A tryptophan on a strand of the DUF6881 domain-containing protein from Actinomycetes marks the site for a 66-residue helical minibinder. The site also includes other hydrophobic side chains and loops rich in glutamate. Every structure and outcome described here comes from prediction, and none has been measured.

Target sequence: MRYVKVAWEHESPDEPVLFLSELDADGYETRKVQFYRDGRAEWADETRENEAVGLAEIPLPRSLNEILGQPEFDAQVIDPAEFECAWQQARTNH

Starting binder: MKKLKKLSRKERKKIFEELLKELKEKSKDKEIVEYYEFAYRITGGDSVLMIERLIEALEEIEKRNQ

Backbone model:
């Protein structure tokens, strides 16, 4: 499993500002967390999708650095522990 | 009136996919195509903001092709 974090700079309160994804060997998302400007989180896995969030149906690029030419996106590979922390936070019952 | 917000997630994804196909057909700029392909993937194709930007980009391309 590979883990990535993408920050997205924009002014909309209705769009996520941060995405964290768990990717399989072929680059498909298996879990996803997204955060909004107000700190709200949404999450998805292979069995759950709602009107706010779902998994990508095609693989993410193998190298995010190869395609990031725009200043509003910042992508990086992260440790599994960072993803799990965000995942548990999003899944906390509140 | 913005109809995009009233659509389902699946309907917005279909619109984004169709617009992205149009961009690939009309644009010779590989960087802009790669940008919107990345945006589609990371947002799950469900972004009113990115769809609106893509519509504007296609309109600008059409103006330059006149």

At the start, the binder's second helix lays F38 and I42 against target V6 and F73, while T43, L49 and M50 meet the tryptophan, target W8. R9, K13 and R53 form salt bridges with target E49, E57 and E72, respectively. Residues belong to the binder unless labelled as the target's.

The first variant, I42W/D46K, underperforms the starting design in silico. It yields no reliable pose, but tryptophan may be too bulky for the space I42 fills among target V6, F19 and F73. The charge reversal at 46 could also contribute.

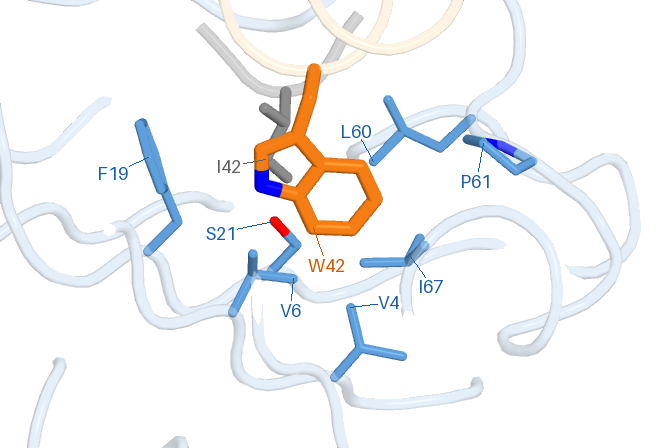
I42W, with the old side chain gray, the new one orange and target residues, including V6, F19 and L60, blue. Each close-up shows one of several predicted models, with close polar atoms joined by dashes; a bond that most other predictions lack is treated as absent in the text.

R9N/R12I/I42N/S47T underperforms by a wide margin and cannot be placed with confidence. Plausible costs are removing the charge that pairs with target E49 and putting a polar amide into the hydrophobic patch around position 42.

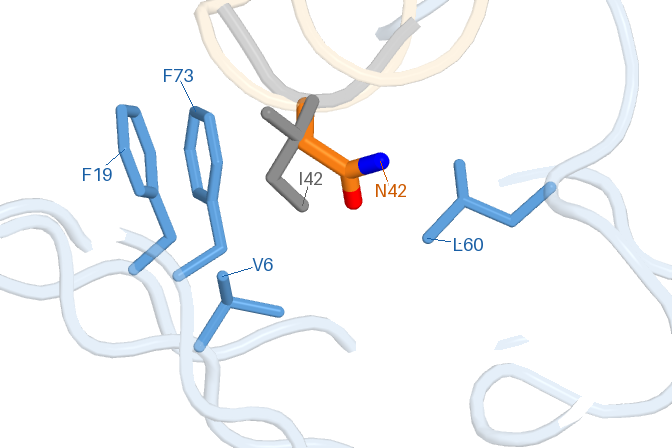
I42N, overlaid on the earlier pose, with target V6, F19, L60 and F73.

R41F outperforms the start in silico and becomes the best design so far. Arginine, on the second helix, touches target I58 and hydrogen-bonds to the backbone of target P59. Phenylalanine gives up that bond but nestles among target E29, A56, I58, P59, L60 and P61, suggesting that this largely nonpolar loop surface suits a flat ring.

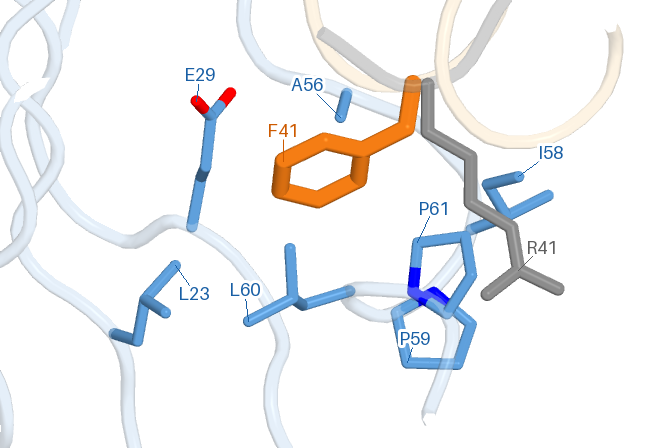
R41F among target E29, A56, I58, P59, L60 and P61.

R9L/I42V/D46N/R53Q ties with the best design so far and is set aside. Salt bridges to target E49 and E72 disappear, while N46 gains hydrogen bonds to the backbone of target E51 and A52, and valine preserves isoleucine's contacts. Gains and losses may cancel.

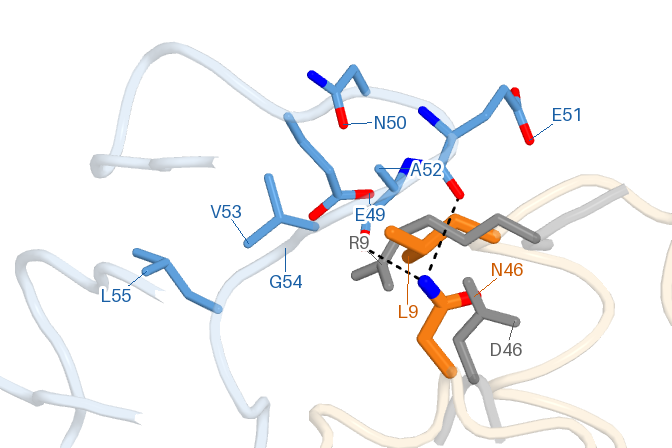
R9L and D46N beside the target stretch from E49 to L55.

With K13R/G44A, the binder outperforms the best design so far, and both mutations are kept. R13, on the first helix, retains the salt bridge to target E57 and also rests against that residue, while A44 brushes target G54, L55 and A56. Either could improve the fit.

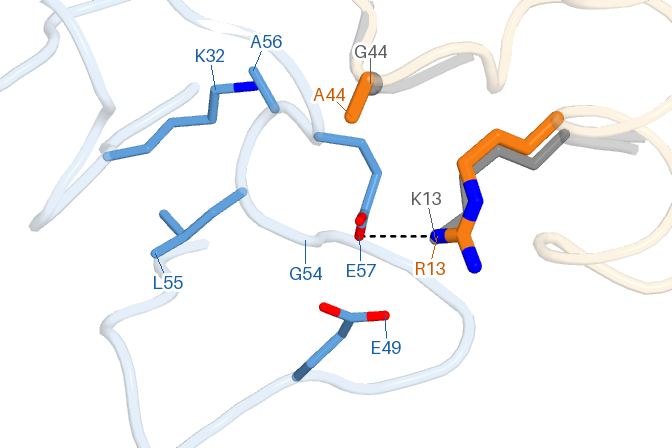
K13R and G44A near target K32, G54, L55, A56 and E57.

R9L/Y35F/Y40L/I61V underperforms heavily in silico. The binder shifts, losing the R9 salt bridge to target E49, the R13 bridge to target E57 and the Y35 hydrogen bond to target E72. R12 takes over both bridges, apparently without making up the loss.

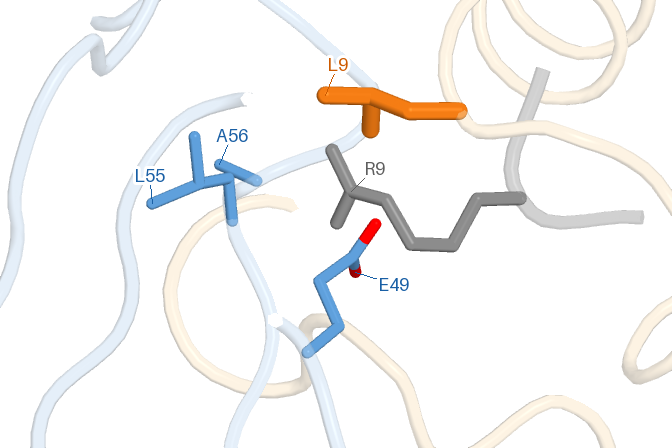
R9L near target E49, L55 and A56, with the old binder overlaid on the new pose.

R9L/R13P/F41V also underperforms by far. Positions 9 and 13 lose their hold on the target, and valine reaches only target I58 and L60. Proline, which lacks a backbone amide hydrogen, may also distort the first helix.

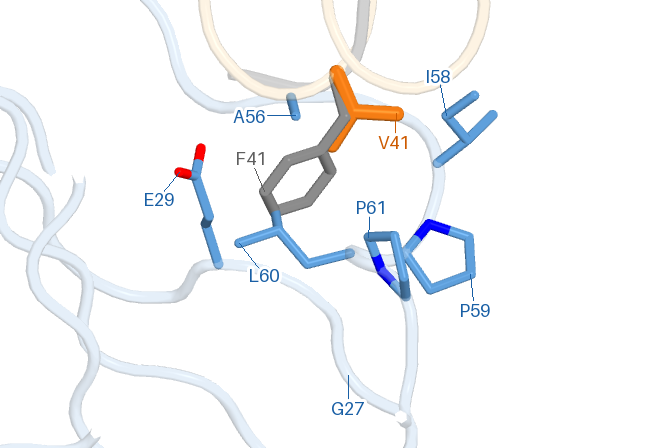
F41V with target E29, A56, I58, P59, L60 and P61.

E37K makes no appreciable difference and is dropped. Either side chain leans on target P61, so charge seems to matter little here.

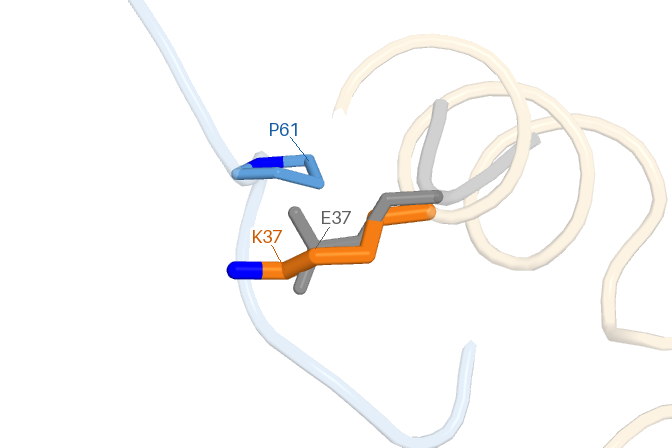
E37K beside target P61.

F41W/T43M/S47I/R53Y underperforms severely, leaving no trustworthy pose. It removes the groups that bond to target E15 and E72 and enlarges the interface residues at 41 and 43, so lost polar contacts and crowding are both possible causes.

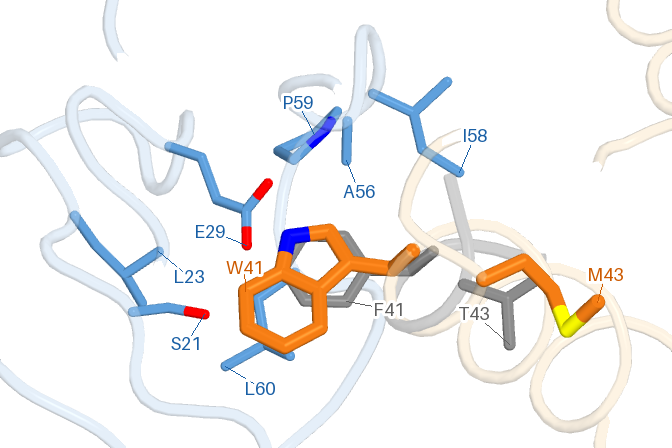
F41W and T43M with target residues including L23, E29, I58 and L60.

In silico, Y35R/A44V greatly underperforms the best design so far. Arginine abandons tyrosine's contacts with target Q70, E72 and F73 for target P71. Valine presses against target L55 and A56, perhaps nudging the first helix, since R9 loses its backbone hydrogen bond to target E51.

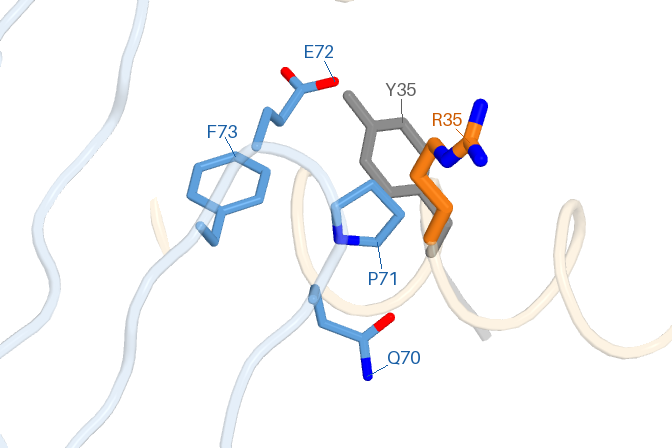
Y35R beside target Q70, P71, E72 and F73.

I42V alone comes out level and is not adopted. The shorter side chain still meets target V6 and F19, though no longer target F73, so the patch appears to tolerate a slightly smaller hydrophobic residue.

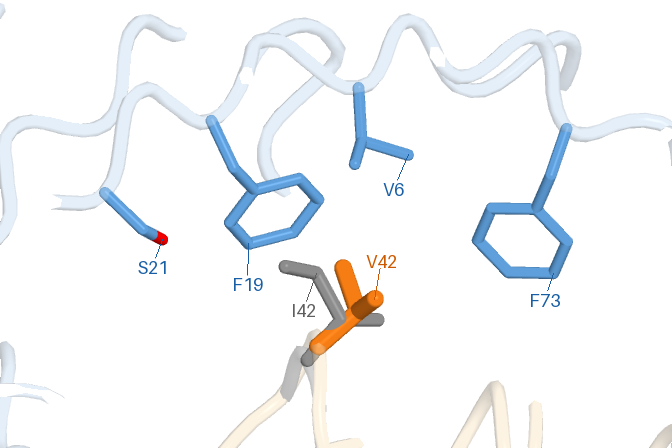
I42V among target V6, F19, S21 and F73.

E34D/T43Y underperforms sharply. The shorter aspartate loses a salt bridge to target R62, and tyrosine leaves target W8 for target E15, P16, F19 and Q34. The ring may not fit where threonine sits, though either mutation could be responsible.

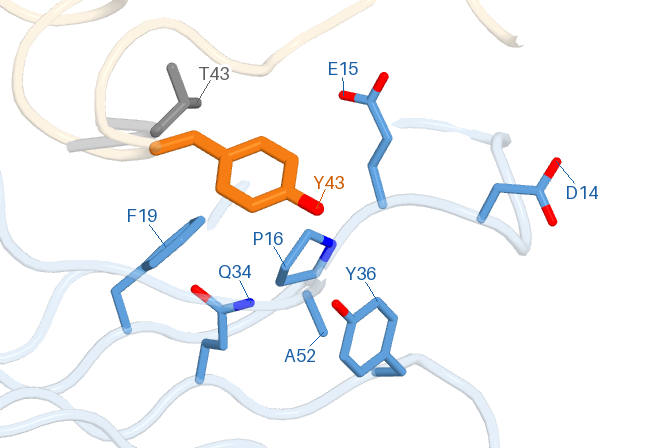
T43Y with target residues including E15, P16, F19 and Q34.

R53K matches the best design so far without replacing it. Lysine keeps the salt bridge from the third helix to target E72, suggesting that either positive side chain serves.

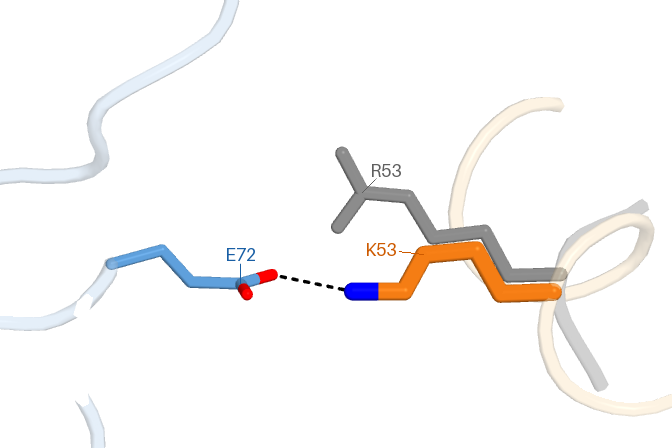
R53K beside target E72.

E17F/I42V/D46N outperforms in silico and is carried forward. F17 makes no lasting target contact, and I42V is neutral alone. Asparagine, however, hydrogen-bonds to the backbone of target A52 and removes a negative charge near target E15 and E51. That makes D46N a plausible contributor, although no variant isolates it.

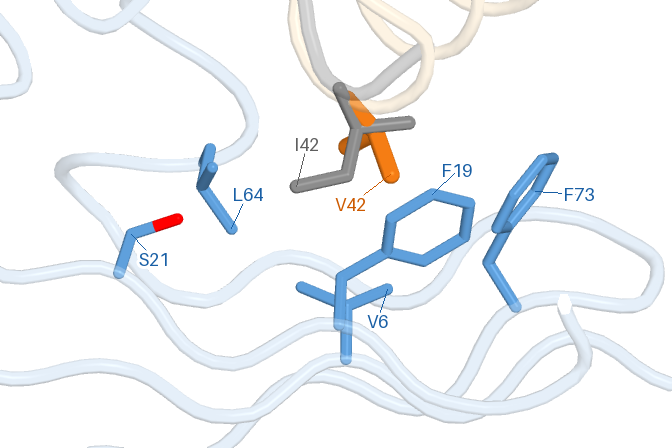
I42V with target V6, F19, S21, L64 and F73.

R9M/Y35F/A44G/V48P outperforms that design in turn, and all four mutations stay. Methionine forfeits the salt bridge but still lies along target E49, E51, V53 and G54, keeping the backbone hydrogen bond to target E51. F35 sits against target E72 and F73, position 44 returns to glycine, and proline loses a backbone hydrogen bond to target E15. R12 and R13 gain hydrogen bonds to the target backbone, which may help, but the contacts single out no mutation.

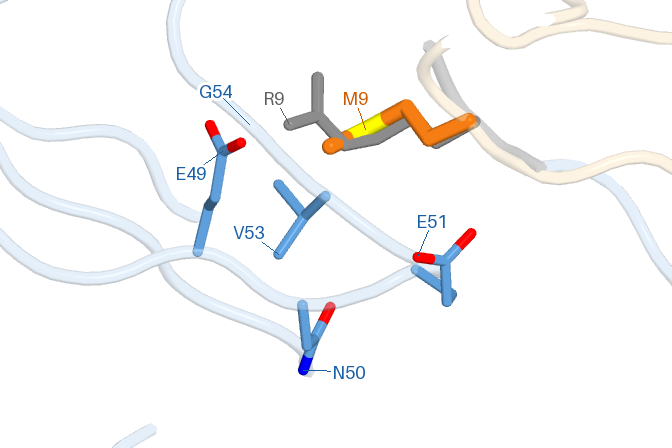
R9M along target E49, N50, E51, V53 and G54.

R13K/R53Q underperforms the best design so far in silico. R13 bridges target E49 and E57 and bonds to the backbone of target L55, whereas lysine keeps only the bridge to target E57. Glutamine reduces the salt bridge with target E72 to a hydrogen bond. Because R53Q also appears in a variant that ties, losing arginine's branched reach at 13 may be the larger cost.

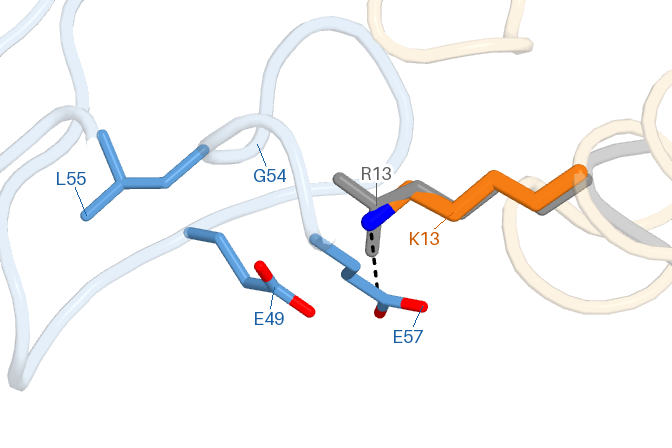
R13K near target E49, G54, L55 and E57.

Y40L performs about equally and is not kept. Leucine preserves contact with target I58, and tyrosine's hydrogen bond to target E57 appears dispensable.

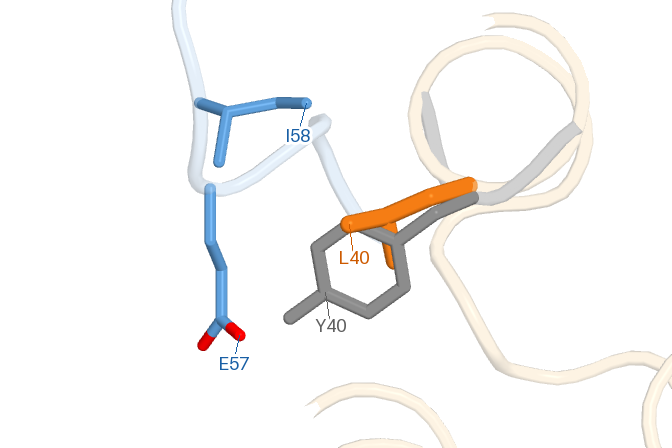
Y40L beside target E57 and I58.

The best design overall carries R9M/K13R/E17F/Y35F/R41F/I42V/D46N/V48P. It far outperforms the start in silico, and its interface is predicted with confidence.

Final binder: MKKLKKLSMKERRKIFFELLKELKEKSKDKEIVEFYEFAYFVTGGNSPLMIERLIEALEEIEKRNQ

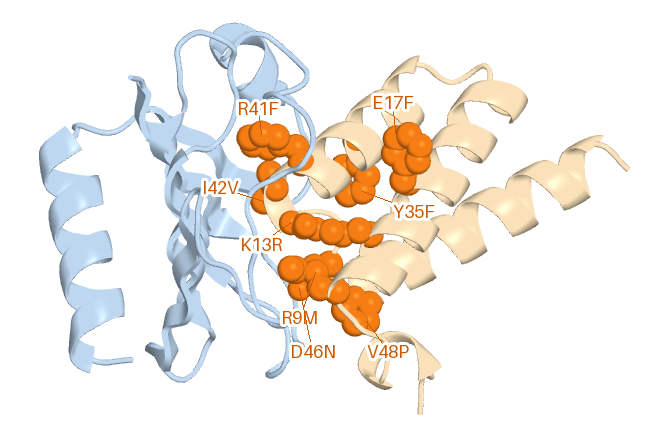
The final complex, with the target pale blue, the binder pale orange and side chains that differ from the start as orange spheres.

Against this target, the predictions favor a hydrophobic second helix flanked by polar contacts. The clearest preference is phenylalanine at 41, against the target loop from A56 to P61. Aromatic rings at 35 and 38 and isoleucine or valine at 42 cover the patch around target V6, F19 and F73, while T43, L49 and M50 surround target W8.

Toward the edges, the favored designs have arginine at 13 for target E49 and E57, a positive charge at 53 for target E72, asparagine at 46 and a long, flexible side chain at 9, though most of this evidence comes from combined mutations. Positions 37 and 40 tolerate the substitutions tried. With the same caution, the predictions argue against a bulky or polar residue at 42, valine or tryptophan at 41, large residues at 43, arginine at 35 together with valine at 44, and proline at 13.